# Fitting an antibody to a charged, helical site on a glyoxalase

A surface rich in lysine, arginine, glutamate and glutamine is already well served by water. A binder must replace the hydrogen bonds it displaces, accommodate the charges and find nonpolar surface to bury. A mostly helical site on a glyoxalase from Flavobacteriales poses this problem, here to an antibody Fv.

Target sequence: MTNKERPKINVSNRREVHLELEMFQNKVLRPILKMQHDIILKTFHNHIEKSSIKWTKLNQIKKIKCINDELSKNLQIKHLIIGLIVGHLNDLELDQYLRNTKEYNKRIIQMTKQRIQSTINF

Starting Fv: VH: QVQLVESGGGVVKPGGSLRVSCVVSGFTDDEDVLHWVRQAPGKGLEWVSSINANGKLTNYAESVKGRFTISRDNAKNSLYLQMNSLRAEDTAVYYCARIDNLGDALRYGNPWGQGTLVTVSS VL: QAVVTQPPSVSGAPGQRVIISCTGSGSFGDEDGNVHWYQQLPGTAPKLLIYGDSYQASGVPDRFSGSKSGTSASLAITGLQAEDEADYYCQSNENILYVVFGGGTKLTVL

The two are predicted to dock like this:
Amino acid sequence: MTNKERPKINVSNRREVHLELEMFQNKVLRPILKMQHDIILKTFHNHIEKSSIKWTKLNQIKKIKCINDELSKNLQIKHLIIGLIVGHLNDLELDQYLRNTKEYNKRIIQMTKQRIQSTINF
Amino acid sequence: QVQLVESGGGVVKPGGSLRVSCVVSGFTDDEDVLHWVRQAPGKGLEWVSSINANGKLTNYAESVKGRFTISRDNAKNSLYLQMNSLRAEDTAVYYCARIDNLGDALRYGNPWGQGTLVTVSS
Amino acid sequence: QAVVTQPPSVSGAPGQRVIISCTGSGSFGDEDGNVHWYQQLPGTAPKLLIYGDSYQASGVPDRFSGSKSGTSASLAITGLQAEDEADYYCQSNENILYVVFGGGTKLTVL
Repeated sequence: MTNKERPKINVSNRREVHLELEMFQNKVLRPILKMQHDIILKTFHNHIEKSSIKWTKLNQIKKIKCINDELSKNLQIKHLIIGLIVGHLNDLELDQYLRNTKEYNKRIIQMTKQRIQSTINF
Repeated sequence: QVQLVESGGGVVKPGGSLRVSCVVSGFTDDEDVLHWVRQAPGKGLEWVSSINANGKLTNYAESVKGRFTISRDNAKNSLYLQMNSLRAEDTAVYYCARIDNLGDALRYGNPWGQGTLVTVSS
Repeated sequence: QAVVTQPPSVSGAPGQRVIISCTGSGSFGDEDGNVHWYQQLPGTAPKLLIYGDSYQASGVPDRFSGSKSGTSASLAITGLQAEDEADYYCQSNENILYVVFGGGTKLTVL
């Protein structure tokens, strides 16, 4: 991930905030998620192994639901995943992340769900 | 910019079969999930089927389960819906859709194709 | 089985504000759940209007806005115009392989 200078928008309209969020998501967060693919999958599998979830007994649709529910509701795995991504931000990127942590965390979790659900081999 | 173009619609008798296709042009990703959504004349939008990015996971609405098969050919950027044992209530415009939870308006553009009409009548 | 519900119709006079409601079960109410809104003009494909609860798609006027709280979402249209007469759908993902649409709301401009 490169440390790129991004335009600073000193306008509080909703459309320009959306543009900033989508640019950060797609130019910074998504590349880190792709780089961290193997680590994300190993971390998720270890979480499942240490849980009471009977993963091998779930059919494919129930596995998809399980991934969704754990990443939405289980704070331990959520915070661990967020840390795996945020830890790769450079100083400027971290400053941007910290200005809207709640929304960026939401997007990190949504992208992680999609990556695991779309690429895991059942 | 992503474009979706459906084809293969037509008139078929009850109990017959038809295959509709969708070509997705523009950028694709290892996370892309594709859907078929239909709309009967004068009715609302109805989700029909989904397939994950690697093509290994599929899901179907109960109304079509066992009769319809979704598939994709990533080398051809194509999505398919094989429809067997067609019924009058399957008459609809069939849309190919690229819908994700994030709804990345700047990245993907409009998630809908123009649709292809399937008419089931005797 | 996840369900998303909309009123079948709403109406308003030109220049007024209307609100189209949407309620849902399942993943709809999750903190990281999103609701999307589509506009469908007669005889055309649906068009993305609002995504991620509140973000306007490219080319959508600012008079269209969305919000979500818990299991309830709203599309607000201010400065109502005749061309806003259309069907409006809200939509959520129960998961990546299960998309749930509301039944649609017909907006009539009086």

All structures and outcomes below come from computational prediction of the interface, not from measurement. Numbering is sequential along each chain rather than by an antibody convention, and residues without a heavy-chain or light-chain label belong to the target. Each mutant is compared with the parent sequence, the best design up to that point.

## Heavy-chain E31→D and light-chain N34→D

Given these replacements, the binder is predicted to bind about as well as before, so the parent sequence stays. In CDR-H1, the shorter acid keeps the salt bridge to R30 and the backbone hydrogen bonds to Q114 and S118, but no longer rests against Q114. In CDR-L1, a hydrogen bond to K106 becomes a salt bridge, and another forms to Q110. Gains and losses may cancel.

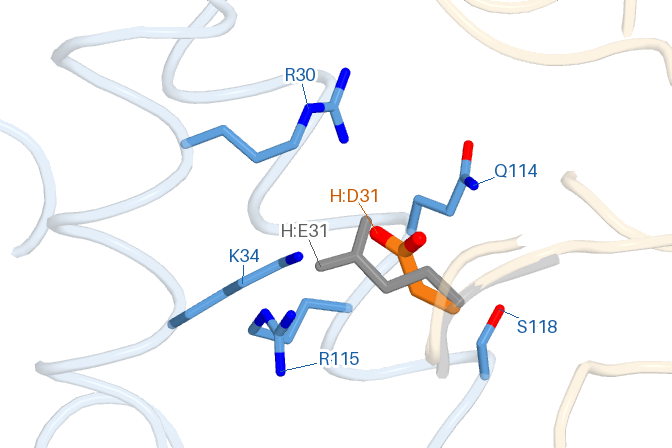
Heavy-chain E31→D near R30, Q114 and S118, with the old side chain gray, the new one orange and target residues blue. Throughout, dashed lines are the polar contacts of just the one model drawn; only those that persist from model to model count as bonds in the text.

## Heavy-chain E31→Y and light-chain I96→W

The prediction is that this pair weakens binding. Tyrosine reduces the R30 salt bridge to a hydrogen bond and loses the backbone bonds to Q114 and S118. The CDR-L3 tryptophan adds contact with S118 and a hydrogen bond to Q117, but these apparently do not repay the loss of an acid beside arginine.

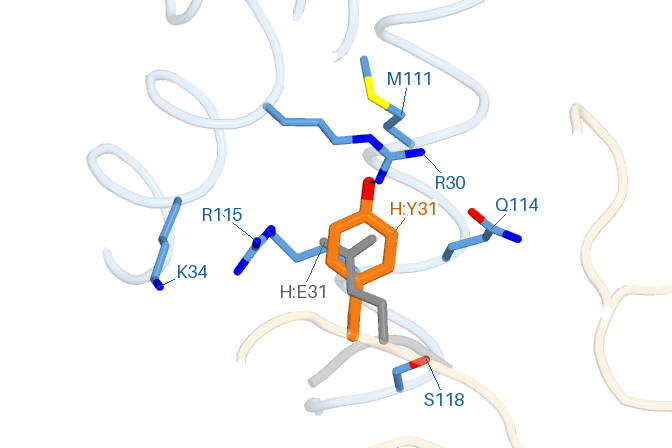
Heavy-chain E31→Y among R30, Q114, R115 and S118.

## Heavy-chain D30→Y and N101→A, light-chain D32→E

Carrying these replacements, the binder forms a weaker predicted interaction than the parent sequence. In CDR-H1, tyrosine trades the R115 salt bridge for contact with H37 and T119. The CDR-H3 alanine gives up only a marginal contact. In CDR-L1, glutamate keeps the charge but loses the bonds to S72, Q110 and K113, which suggests that length matters too.

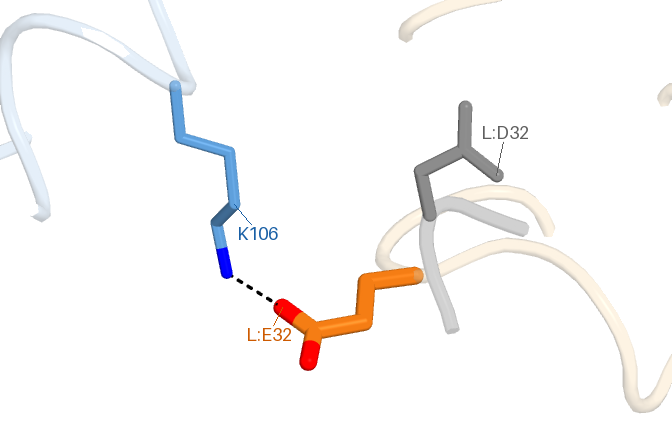
Light-chain D32→E near K106, with the old binder laid onto the new pose.

## Heavy-chain A105→G, light-chain N95→D and I96→Q

With these replacements, the binder is predicted to bind better, and the mutant becomes the parent sequence. In CDR-L3, glutamine keeps isoleucine's contact with Q114 and adds a hydrogen bond to Q117, plausibly suiting these amide neighbors. The aspartate lies against I64 as asparagine did, and the CDR-H3 glycine, like alanine, only grazes E22. Heavy-chain D30 also switches from R115 to K34, so no single change can claim the gain.

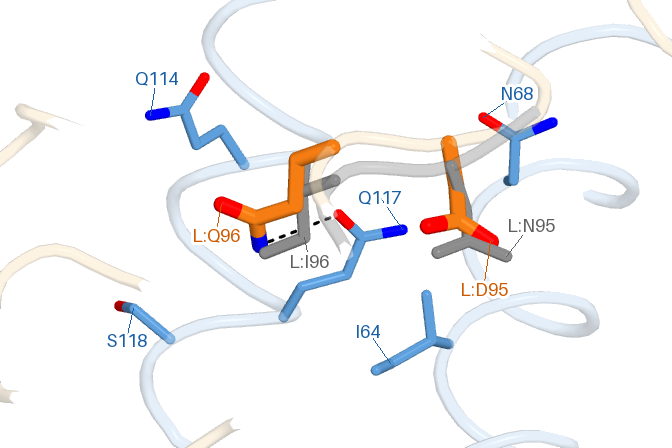
Light-chain I96→Q and N95→D near I64, N68, Q114 and Q117.

## Light-chain D32→K, N34→D and Y51→R

This combination is expected to weaken binding greatly. No reliable pose emerges, so only the old contacts offer clues. Lysine puts a positive charge where aspartate paired with K113, and arginine removes a framework tyrosine that hydrogen-bonded to H18 and E22. Light-chain N34→D, tolerated earlier, is the least likely cause.

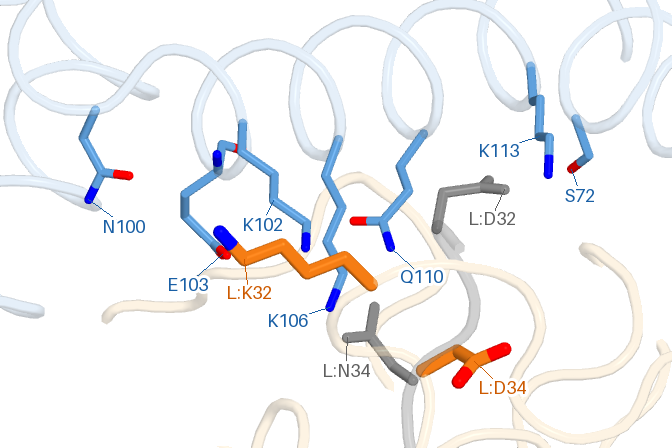
Light-chain D32→K and N34→D near S72, K106, Q110 and K113, with the mutant laid onto the earlier design's pose.

## Heavy-chain R107→L, light-chain Y51→R and Y55→R

This mutant's predicted interaction is far weaker than that of the parent sequence, and its pose is uncertain. Leucine removes a like charge near R30, but also the arginine's contact there. The light chain loses both tyrosines, including the CDR-L2 ring that covered H18 and L21 and bonded to E103. Flexible arginines may be poor substitutes for flat rings, even near glutamates.

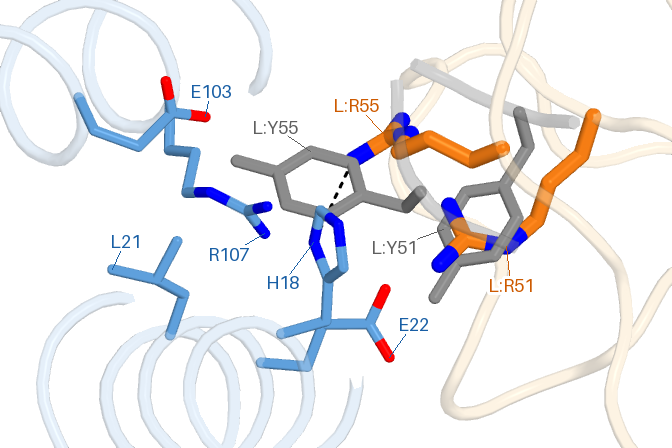
Light-chain Y55→R and Y51→R near H18, L21, E22 and E103.

## Light-chain G52→F and Q56→Y

Given these CDR-L2 replacements, the binder is expected to bind better, and both are carried forward. Where the old residues scarcely reached the target, phenylalanine now lies against K106 and tyrosine against R15. Lysine and arginine offer long aliphatic stems and cationic tips, both good partners for aromatic rings. That may explain the gain, although CDR-H3 contacts also shift.

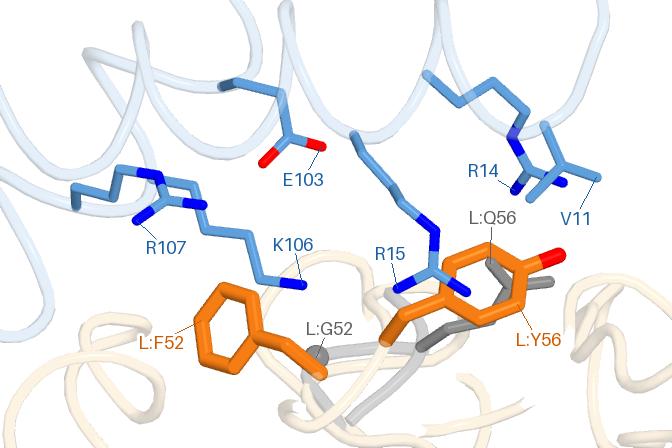
Light-chain Q56→Y and G52→F near R14, R15 and K106.

## Heavy-chain N101→R and R107→G

The prediction is that these CDR-H3 replacements weaken binding sharply, with no dependable pose. The asparagine only brushed Q114, and a long cation may fit poorly on this basic surface. Glycine removes the arginine's contact and hydrogen bond with N26 and may loosen the loop.

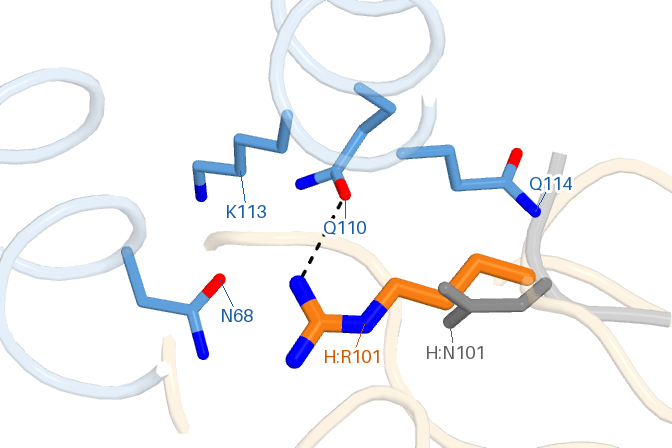
Heavy-chain N101→R near Q110, K113 and Q114.

## Heavy-chain L57→N and L102→T, light-chain Y55→L

Carrying these replacements, the binder forms a weaker predicted interaction than the parent sequence. In CDR-H2, asparagine leaves leucine's partners Q60 and Q117 for S118, F122 and the I120 backbone. The CDR-H3 threonine loses contact with Q114 but gains a hydrogen bond to R30. The light-chain leucine still meets H18 but cannot hydrogen-bond to E103. Any of these changes could contribute.

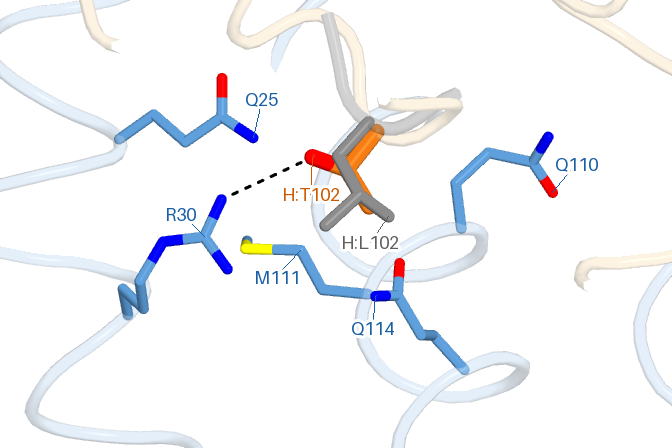
Heavy-chain L102→T among Q25, R30, M111 and Q114.

## Heavy-chain G103→N and light-chain L97→W

With this pair, the binder is predicted to bind far worse. The CDR-H3 glycine's backbone bonded to R107, whereas asparagine holds no lasting contact, and neighboring heavy-chain L102 loses its backbone bond to Q25. The loop may need glycine's small size or flexibility. The CDR-L3 tryptophan gains closer contact with I64 and a hydrogen bond to Q117, without rescuing the mutant.

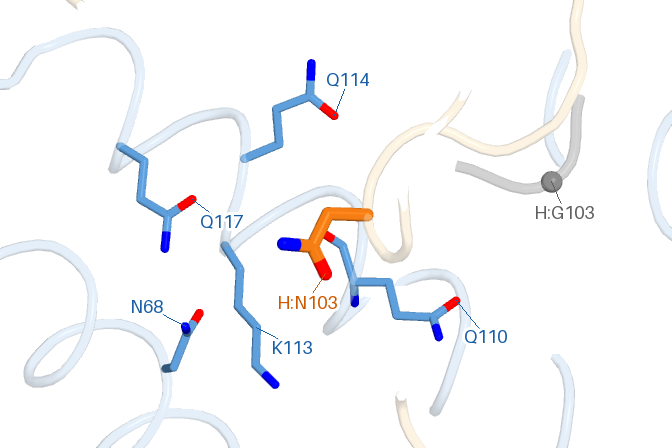
Heavy-chain G103→N with Q110, K113 and Q114, the old binder laid onto the new pose.

## Heavy-chain L57→I and light-chain Y55→I

These replacements are expected to weaken binding greatly. The heavy-chain isoleucine keeps Q60 and I120 but loses Q117, while the light-chain one keeps H18 but loses the E103 hydrogen bond. Heavy-chain L106 also parts from E22. Branching next to the backbone may disturb the loops, but the local changes alone hardly explain so large a fall.

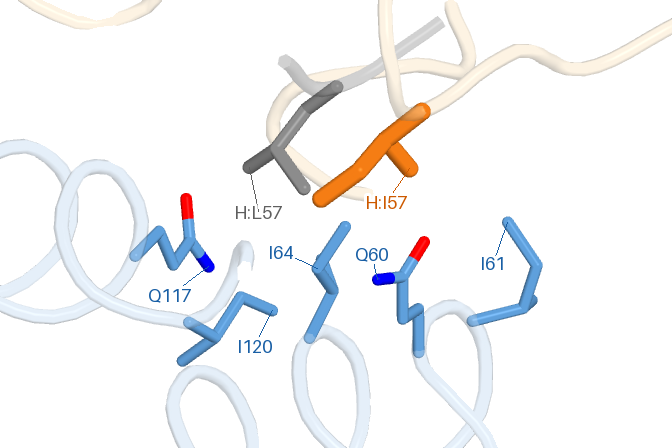
Heavy-chain L57→I near Q60, Q117 and I120.

## Heavy-chain N52→Q and light-chain S54→T

This mutant's predicted interaction is weaker than that of the parent sequence. The longer CDR-H2 amide reaches S118, previously only grazed, and hydrogen-bonds to its backbone. The CDR-L2 threonine, like serine, stays at the fringe near R14. The contacts do not explain the decline.

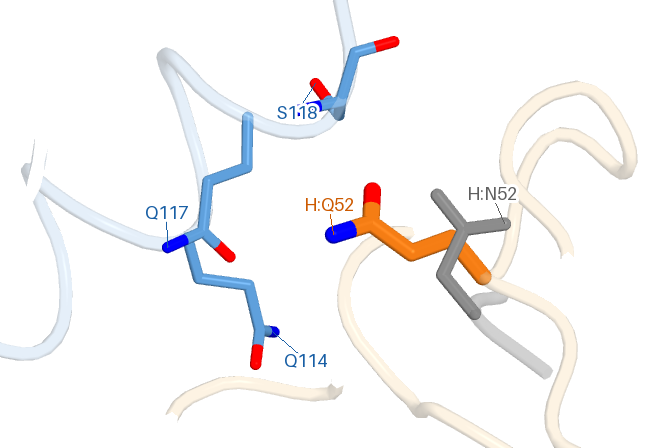
Heavy-chain N52→Q near Q117 and S118.

## Light-chain Y55→W and D95→L

Given these replacements, the binder is expected to bind much as before, so the parent sequence stays. Tryptophan gives up the E103 hydrogen bond but covers H18, L21 and E103, suggesting that a broad ring can compensate where leucine and isoleucine may not. The CDR-L3 leucine fits more closely against I64 and N68, while light-chain Q96 loses its bond to Q117.

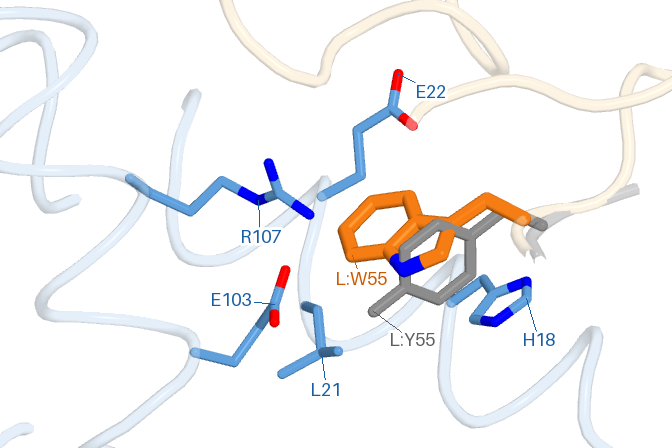
Light-chain Y55→W near H18, L21 and E103.

## Light-chain N34→R and F52→P

The prediction is that this pair weakens binding severely, and no trustworthy pose is found. Arginine brings positive charge to a position that lightly touched K106 and Q110. Proline removes the ring lying against K106 and constrains the CDR-L2 backbone. Both plausibly spoil the fit around this lysine.

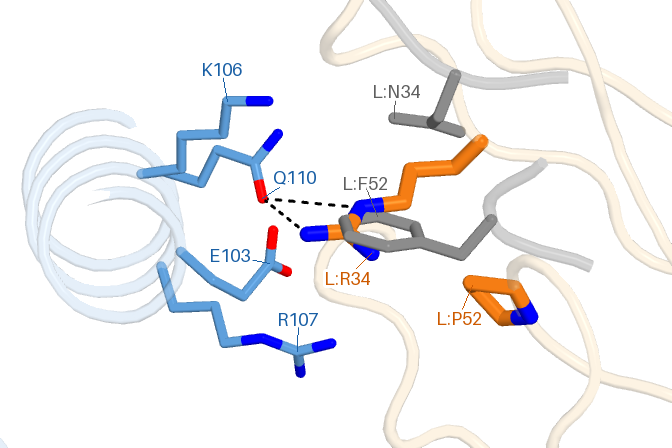
Light-chain N34→R and F52→P near K106 and Q110.

## Heavy-chain L102→T and light-chain N93→F

Carrying these replacements, the binder forms a stronger predicted interaction, and the mutant becomes the parent sequence. Threonine gives up contact with Q110, keeps M111, Q114 and the backbone bond to Q25, and again hydrogen-bonds to R30. Its earlier setback may therefore have come from the accompanying replacements. Neither residue at light-chain 93, in CDR-L3, steadily contacts the target, so any effect there is presumably indirect. CDR-H2 also gains hydrogen bonds to S118 and N121.

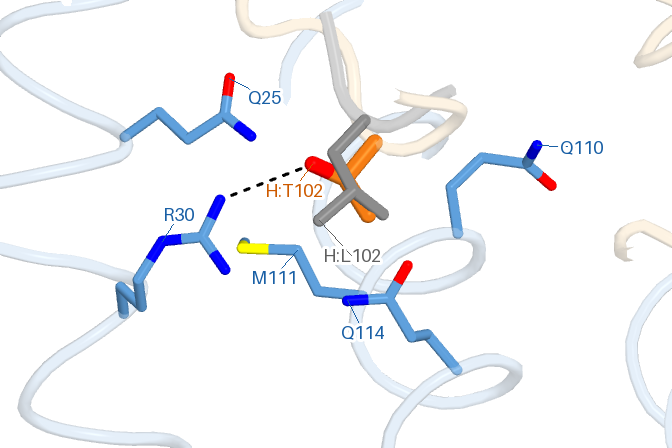
Heavy-chain L102→T near Q25, R30, M111 and Q114.

## Heavy-chain L57→F and L106→A, light-chain Y51→I

With these replacements, the binder is predicted to bind far worse. Phenylalanine exchanges Q117 for I61. The CDR-H3 alanine keeps its backbone bond to E22 but cannot reach H18 and L19, and isoleucine loses the tyrosine's hydrogen bond and close contact with E22. Thinning this patch from both chains probably accounts for much of the loss.

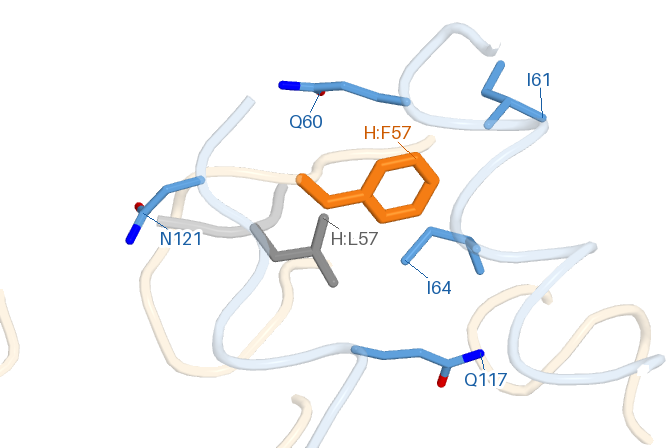
Heavy-chain L57→F near Q60, I61, I64 and Q117.

## What this target wants from a binder

The best design carries heavy-chain L102→T and A105→G with light-chain G52→F, Q56→Y, N93→F, N95→D and I96→Q. Its interface is modelled with confidence, and its predicted binding is far better than that of the starting Fv.

Final Fv: VH: QVQLVESGGGVVKPGGSLRVSCVVSGFTDDEDVLHWVRQAPGKGLEWVSSINANGKLTNYAESVKGRFTISRDNAKNSLYLQMNSLRAEDTAVYYCARIDNTGDGLRYGNPWGQGTLVTVSS VL: QAVVTQPPSVSGAPGQRVIISCTGSGSFGDEDGNVHWYQQLPGTAPKLLIYFDSYYASGVPDRFSGSKSGTSASLAITGLQAEDEADYYCQSFEDQLYVVFGGGTKLTVL

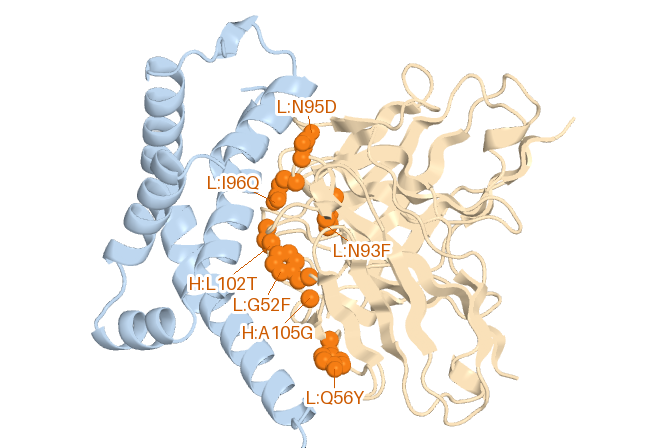
The final complex, with the target pale blue, the binder pale orange and side chains that differ from the start as orange spheres.

Because replacements came in groups, each positional preference is an inference. The predictions favor acids at heavy-chain 29 to 31, facing R30, K34 and R115, and aspartate at light-chain 32, facing K113. They favor aromatic rings on the light chain: tyrosine at 51 against E22, phenylalanine at 52 against K106, tyrosine or tryptophan at 55 over H18 and L21, and tyrosine at 56 against R15.

On the heavy chain, they favor leucine at 57 near Q60, I64 and Q117, threonine at 102 between R30 and M111, glycine at 103, leucine at 106 over H18 and L19, and arginine at 107 beside N26. Light-chain Q96 suits the polar patch around Q110 and Q117.

The predictions disfavor new positive charges near K106 and K113, removal of the CDR-H1 acids or light-chain rings, and a side chain in place of heavy-chain G103. An added contact is not enough, since several mutants gain one and still lose predicted affinity.